Engineer: The target is the DRBM domain of ribonuclease 3 from Azobacteroides pseudotrichonymphae genomovar. CFP2.

Target sequence: NFKSKLFEWCQKHKILLQFQTLENFTDNNRNVVFQIQALLNNHIAGIGIGYSKRESQQHASQMTWRKIRT

Starting nanobody, numbered sequentially along the chain: QVQLVESGGGLVQAGGSLRLSCAASGFLTEPTVDAWFRRAPGKEREFVAAISYDGSRTLYTDSVKGRFTISRDHAKNTVSLQMNSLRPEDTAVYYCARRVYESTSGGLRSRDYWGQGTRVTVSA

Predicted starting complex, target first:
Amino acid sequence: NFKSKLFEWCQKHKILLQFQTLENFTDNNRNVVFQIQALLNNHIAGIGIGYSKRESQQHASQMTWRKIRT
Amino acid sequence: QVQLVESGGGLVQAGGSLRLSCAASGFLTEPTVDAWFRRAPGKEREFVAAISYDGSRTLYTDSVKGRFTISRDHAKNTVSLQMNSLRPEDTAVYYCARRVYESTSGGLRSRDYWGQGTRVTVSA
Repeated sequence: NFKSKLFEWCQKHKILLQFQTLENFTDNNRNVVFQIQALLNNHIAGIGIGYSKRESQQHASQMTWRKIRT
Repeated sequence: QVQLVESGGGLVQAGGSLRLSCAASGFLTEPTVDAWFRRAPGKEREFVAAISYDGSRTLYTDSVKGRFTISRDHAKNTVSLQMNSLRPEDTAVYYCARRVYESTSGGLRSRDYWGQGTRVTVSA
């Protein structure tokens, strides 16, 4: 679970992890695409999309984890 | 100034295929989420498909799953929608959209850009 891995890593390194839900990418509230960004110490680290907030957070965490591995 | 230009629309018989393309110009190298929307005559615009900035995640509205494929070509700065097994109810003006994310001192901001649309007509 990338969200759990990211959370534990941030705790170890004293980094503030935040998730913010972005405005949905639909124009009439139908067929909602959730967009969430992960922030590390207030800097953008990853953007996720999904059919739900949970799915989008997992995607954002995966994108952020890939950046950390380098 | 960001500009999006759709192409590839036209008239096709039911069961046929079309490939729509969205060419982007004036874009910075910032992260984007790209999508296709459509507006059928007399209806509100509806979501069709979306793709993440690295291409690893694609999303589709239920009515097009298994028939449409969104893809991107970062070298050409294009996003495409392959539409197979077309049905008369797919008749609409198709719009590409791009959400660009910018990091600011106050957090993340986003800006949405829309193309002018390309008409797709699917005859019975």

Analyst: All structures and binding changes here come from a prediction model's assessment of each variant's interface, not from measurement.

Engineer: In the binder's CDR2, Leu59 rests against target Val33, Ile49, Gly50 and Tyr51. What does Leu59→Tyr do?

Analyst: The predicted effect is negative. The model finds no reliable placement for this variant, so contacts cannot explain the loss.

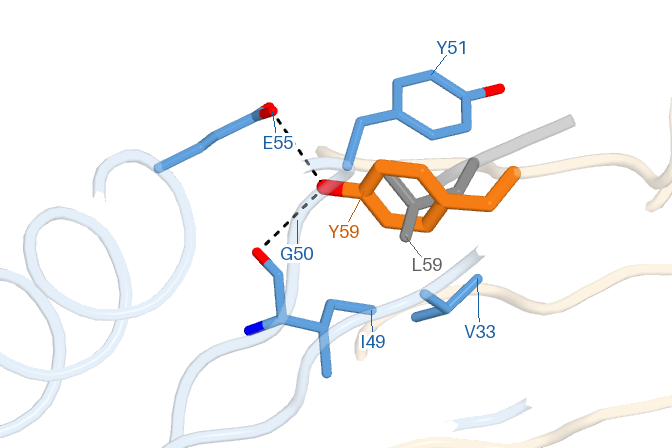
Leu59→Tyr near target Val33, Ile49 and Tyr51, with the old side chain gray, the new one orange and target residues blue. In every panel, a dashed line is a polar contact in that particular model; the text goes by what most predictions agree on, which may be fewer bonds.

Engineer: Tyr101 in CDR3 touches target Leu22 and Ile47 and hydrogen-bonds to Gln35. What about Tyr101→Phe?

Analyst: It is a predicted gain and carries forward. The ring gives up the hydrogen bond, keeps both nonpolar contacts and adds target Ile44. This greasy patch probably suits a ring without a hydroxyl.

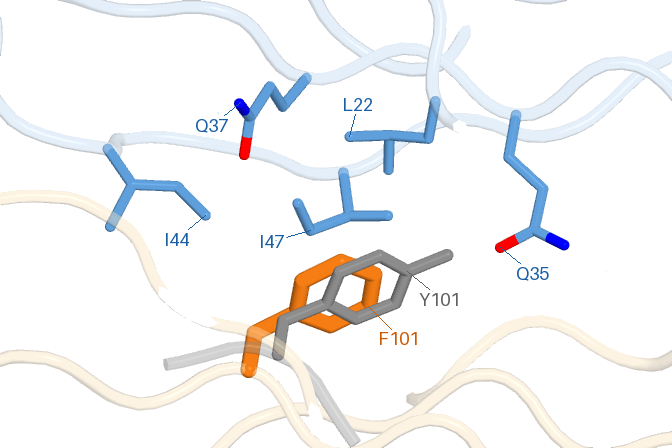
Tyr101→Phe with target Leu22, Gln35, Ile44 and Ile47.

Engineer: And Phe101→His + Leu108→Tyr, changing that ring and a CDR3 leucine that meets target Gln37 and Ile44?

Analyst: The pair underperforms in silico. His101 keeps only target Leu22, and Tyr108 only Ile44. A polar ring may suit the patch poorly, but either substitution could be responsible.

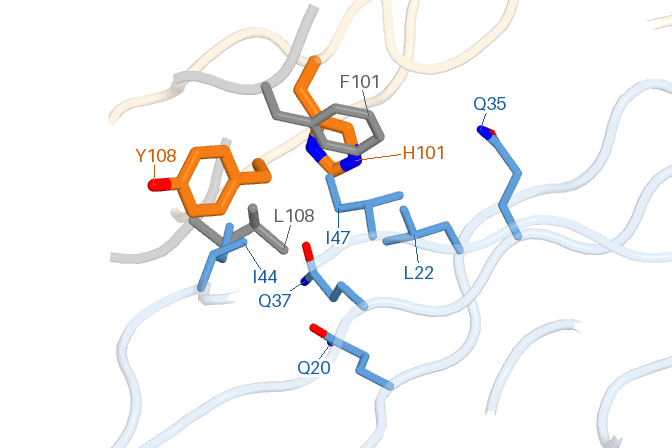
Phe101→His + Leu108→Tyr with target Leu22, Gln37, Ile44 and Ile47.

Engineer: How does Leu59→Ile fare, where leucine lies across target Val33 and Ile49 through Tyr51?

Analyst: The modelled interaction gets stronger, making this the best design so far. Isoleucine retains those contacts and reaches target Val32. Branching nearer the backbone may fit this surface more snugly.

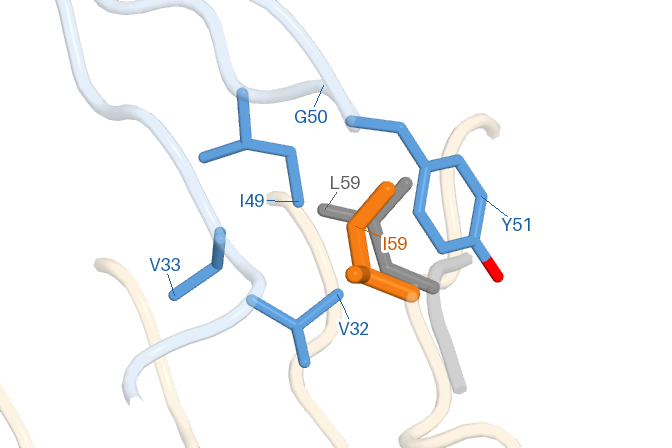
Leu59→Ile with target Val32, Val33, Ile49 and Tyr51.

Engineer: What about Ile59→Met + Glu102→Trp? That replaces the new isoleucine and a CDR3 glutamate that only grazes target Ile44.

Analyst: It is a large predicted loss. Met59 loses target Val32, Trp102 still hardly reaches Ile44, and binder Arg99 loses its hydrogen bond to target Gln35. This variant alone cannot separate the two effects.

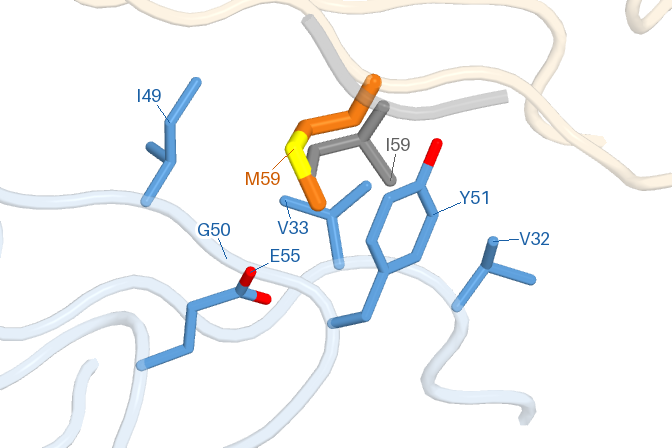
Ile59→Met with target Val32, Val33, Ile49 and Tyr51.

Engineer: Binder Phe101 now sits against target Leu22 and Ile47. What happens with Phe101→Val?

Analyst: The variant is much less likely to bind, by the model. Valine touches only target Ile44 and is probably too short to span the patch.

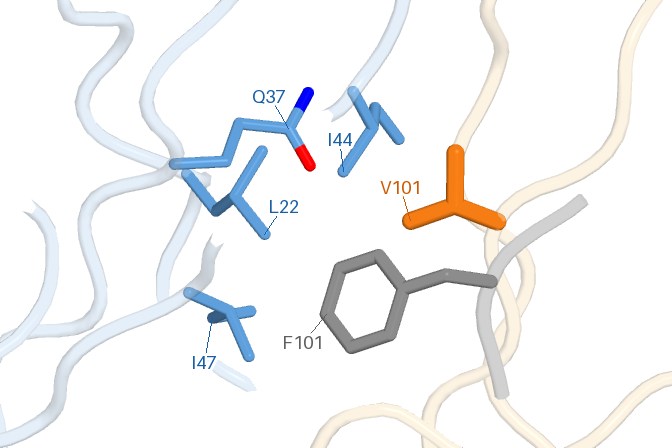
Phe101→Val with target Leu22, Ile44 and Ile47.

Engineer: Consider Arg57→Phe + Ile59→Leu. In CDR2, Arg57 lies against target Ile49 and His59, while Ile59 covers the patch around target Val33.

Analyst: The predicted effect is strongly negative, with no dependable bound structure. Leu59 gives a defined interface in the otherwise identical Arg57 design, which points to replacing the arginine as the added harm.

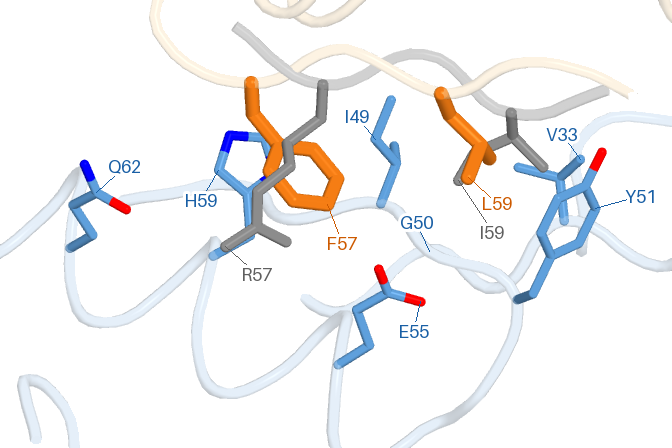
Arg57→Phe + Ile59→Leu with target Val33, Ile49, Glu55 and His59.

Engineer: Phe101→Trp enlarges the ring that meets target Leu22 and Ile47. How does it compare?

Analyst: It underperforms badly in silico. Tryptophan contacts target Ile44 and Ile47 but loses Leu22, suggesting that shape matters more here than extra nonpolar area.

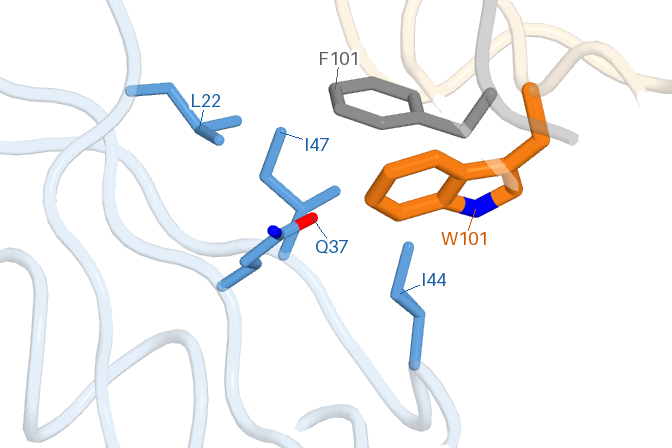
Phe101→Trp with target Leu22, Ile44 and Ile47.

Engineer: Ser52 in CDR2 touches target Ile49. What follows from Ser52→Asp?

Analyst: The modelled interaction gets much weaker. Aspartate still touches Ile49, but binder Asp54 loses target Met63, and binder Ser56 loses its hydrogen bond to target His59. Burying a charge beside a nonpolar side chain is probably costly.

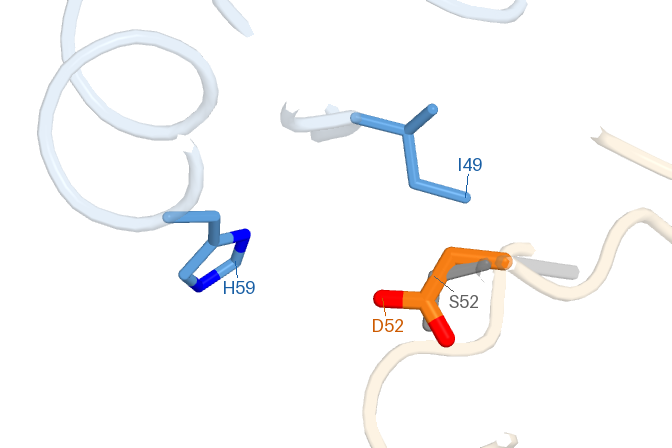
Ser52→Asp with target Ile49 and His59.

Engineer: Asp112 in CDR3 leans on target Phe25. What about Asp112→Thr?

Analyst: A large predicted loss follows. Threonine only brushes Phe25, binder Ala97 loses that ring, and binder Phe37 loses target Thr26. Aspartate may help shape the binder around this target loop.

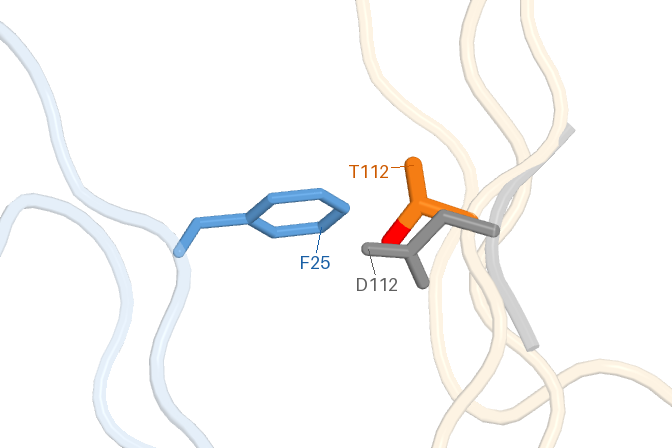
Asp112→Thr beside target Phe25, with the old binder laid onto the new pose.

Engineer: And Ile59→Met alone, where isoleucine contacts target Val32, Val33 and Ile49 through Tyr51?

Analyst: It is less likely to bind, by the model. Methionine misses target Val32, and its flexible chain may fit less firmly. The loss is smaller than with Glu102→Trp included, so the tryptophan appears to add its own cost in that pair.

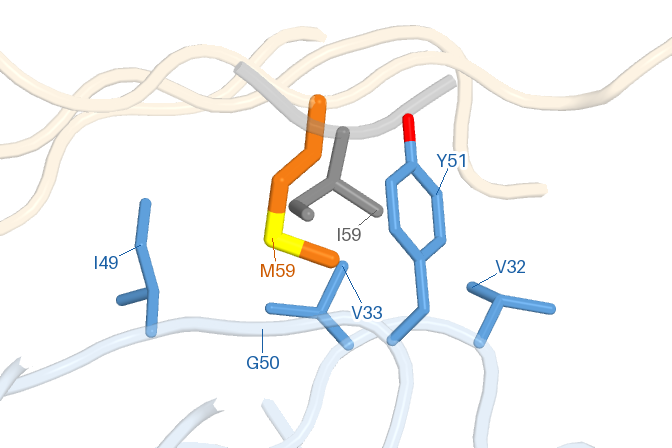
Ile59→Met with target Val32, Val33, Ile49 and Tyr51.

Engineer: What does Val33→Ile + Ile59→Tyr do? The binder's own Val33, in CDR1, touches target Phe25 and Ile49, next to the patch under Ile59.

Analyst: The predicted effect is strongly negative. Binder Ile33 adds target Gln35 and Ile47, and Tyr59 hydrogen-bonds to target Glu55 and the Ile49 backbone. However, binder Ser52, Asp54 and Ser56 all lose contacts, so the combined bulk may displace CDR2.

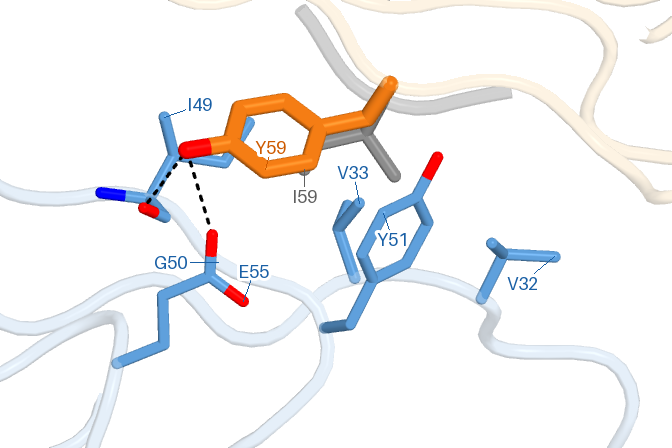
Ile59→Tyr with target Val33, Ile49, Tyr51 and Glu55.

Engineer: How about Phe101→Pro, replacing the aromatic ring on target Leu22 and Ile47?

Analyst: It underperforms in silico. Proline meets target Ile44 and Ile47 but, like valine and tryptophan, misses Leu22. The contacts do not explain why its loss is milder than theirs.

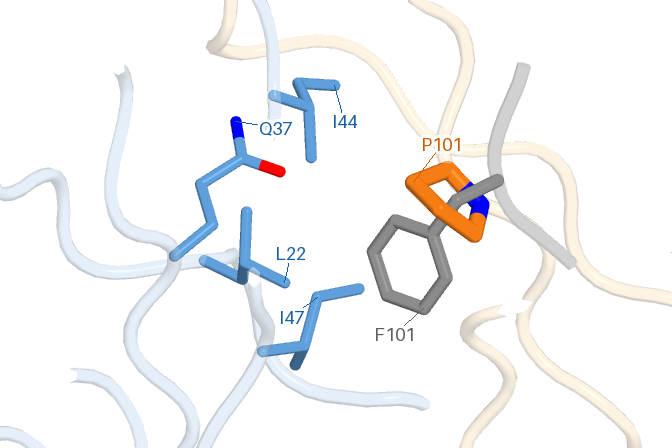
Phe101→Pro with target Leu22, Ile44 and Ile47.

Engineer: In CDR3, Leu108 now only skims target Gln20 and Gln37, and Ser110 has no consistent partner. What about Leu108→Asn + Ser110→Lys?

Analyst: This variant outperforms in silico, and both substitutions carry forward. Asn108 hydrogen-bonds to the target backbone at Asn42 and Ile44 and touches His43. Lys110 lies against target Leu22 and forms a salt bridge with Glu23. Binder Ser103 also gains hydrogen bonds to target His43 and the Ile44 backbone. Matching polar partners around the nonpolar patch probably helps, though neither substitution can take the credit alone.

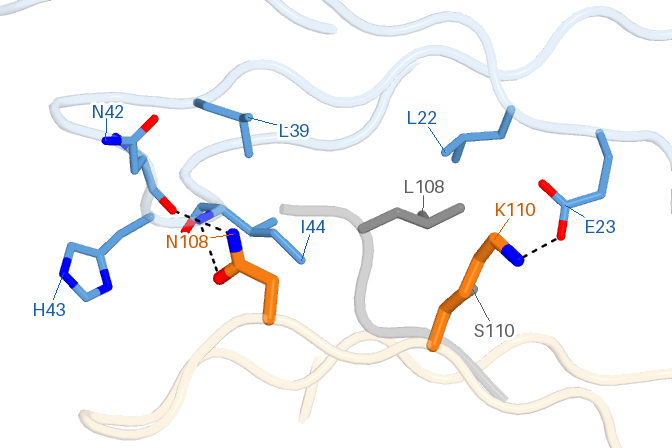
Leu108→Asn + Ser110→Lys near target Leu22, Glu23, Asn42, His43 and Ile44, with the old binder laid onto the new pose.

Engineer: Binder Asp112 still contacts target Phe25. How does Asp112→Ala fare?

Analyst: The modelled interaction gets far weaker. Alanine makes no lasting contact, and binder Ala97 and Phe37 lose target Phe25 and Thr26, respectively. Threonine has the same side effects, supporting a shaping role for aspartate.

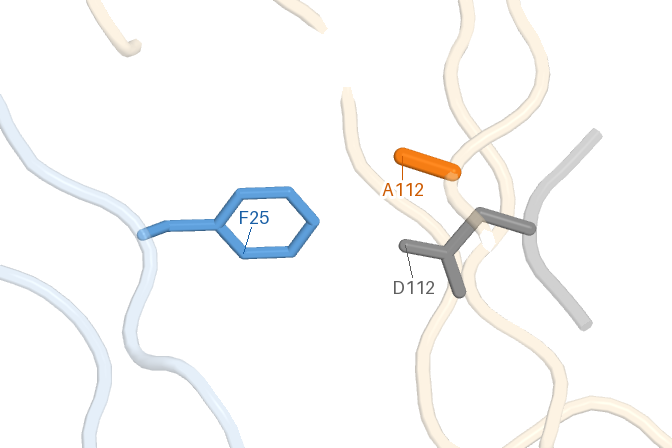
Asp112→Ala beside target Phe25.

Engineer: In the best design so far, Phe101 spans target Leu22, Ile44 and Ile47. What about Phe101→Met?

Analyst: That is a large predicted loss. Methionine keeps only target Ile47, and binder Ser103 loses its new hydrogen bonds. The rigid ring may both cover the patch and position the neighbouring part of CDR3.

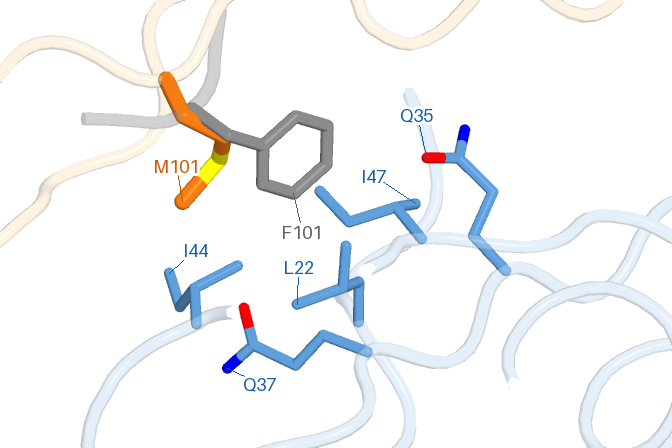
Phe101→Met with target Leu22, Ile44 and Ile47.

Engineer: Binder Ile59 now touches target Val33, Ile49, Gly50 and Tyr51. What does Ile59→Tyr do by itself?

Analyst: Binding is less likely, by the model. Tyrosine keeps those contacts and hydrogen-bonds to target Glu55 and the Ile49 backbone, but binder Arg57 no longer rests on Ile49, and binder Lys65 loses target Tyr51. The ring may crowd its neighbours more than its hydrogen bonds repay.

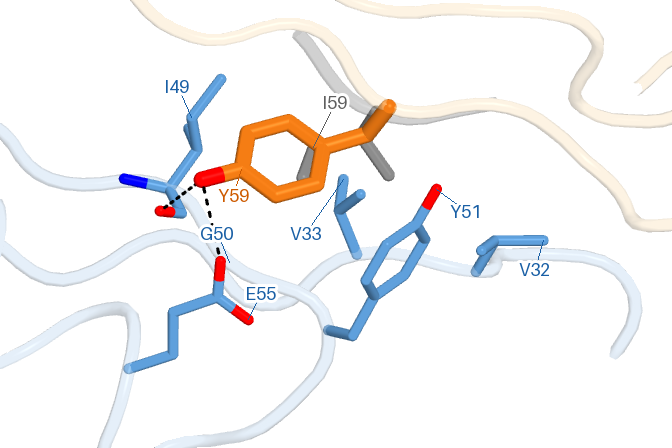
Ile59→Tyr with target Val33, Ile49, Tyr51 and Glu55.

Engineer: And Ser52→Asn, at the serine touching target Ile49?

Analyst: The predicted effect is about neutral, so serine stays. Asparagine keeps Ile49 and adds a hydrogen bond to target His59. Since it is close to aspartate in size, charge is the likelier problem with Ser52→Asp.

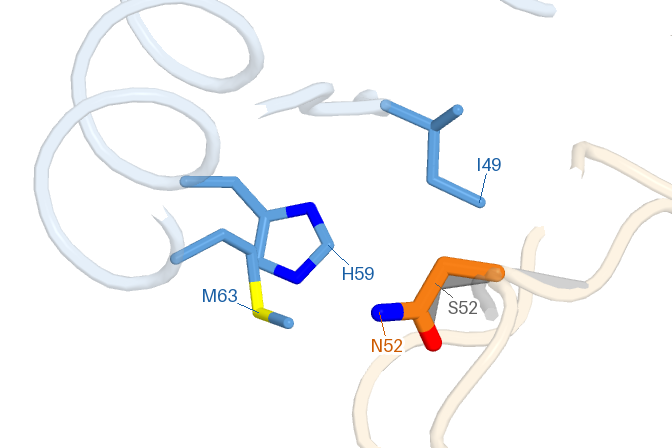
Ser52→Asn with target Ile49, His59 and Met63.

Engineer: Which design is best overall?

Analyst: The one carrying Leu59→Ile + Tyr101→Phe + Leu108→Asn + Ser110→Lys. It far outperforms the start in silico, and its interface is confidently predicted.

Its sequence: QVQLVESGGGLVQAGGSLRLSCAASGFLTEPTVDAWFRRAPGKEREFVAAISYDGSRTIYTDSVKGRFTISRDHAKNTVSLQMNSLRPEDTAVYYCARRVFESTSGGNRKRDYWGQGTRVTVSA

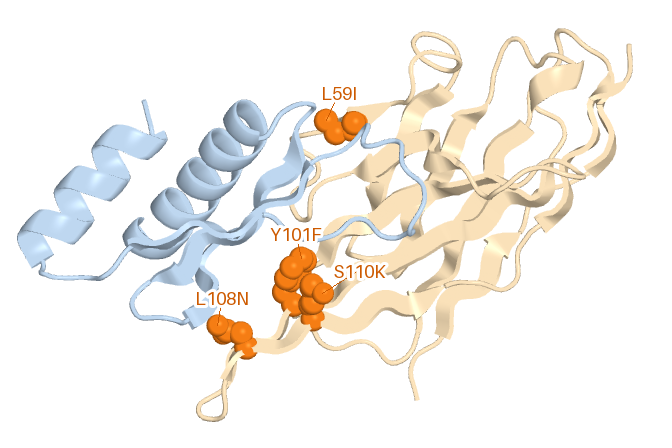
The final complex, with the target pale blue, the binder pale orange and side chains that differ from the start as orange spheres.

Engineer: What does this target want from a binder?

Analyst: The predictions favor closely fitted nonpolar side chains at two binder positions: Ile59 over target Val33 and Ile49 through Tyr51, and Phe101 across target Leu22, Ile44 and Ile47. They also favor keeping binder Arg57 against target Ile49 and His59, Asp112 beside target Phe25, and a small, uncharged residue at binder position 52. In CDR3, they prefer Asn108 with Lys110, pairing with the target's backbone and Glu23.

They argue against tyrosine or methionine at binder position 59, smaller, larger, more flexible or more polar replacements for Phe101, a negative charge at 52, and threonine or alanine at 112. In these models, extra hydrogen bonds are no guarantee of a gain, especially when neighbouring residues lose their packing.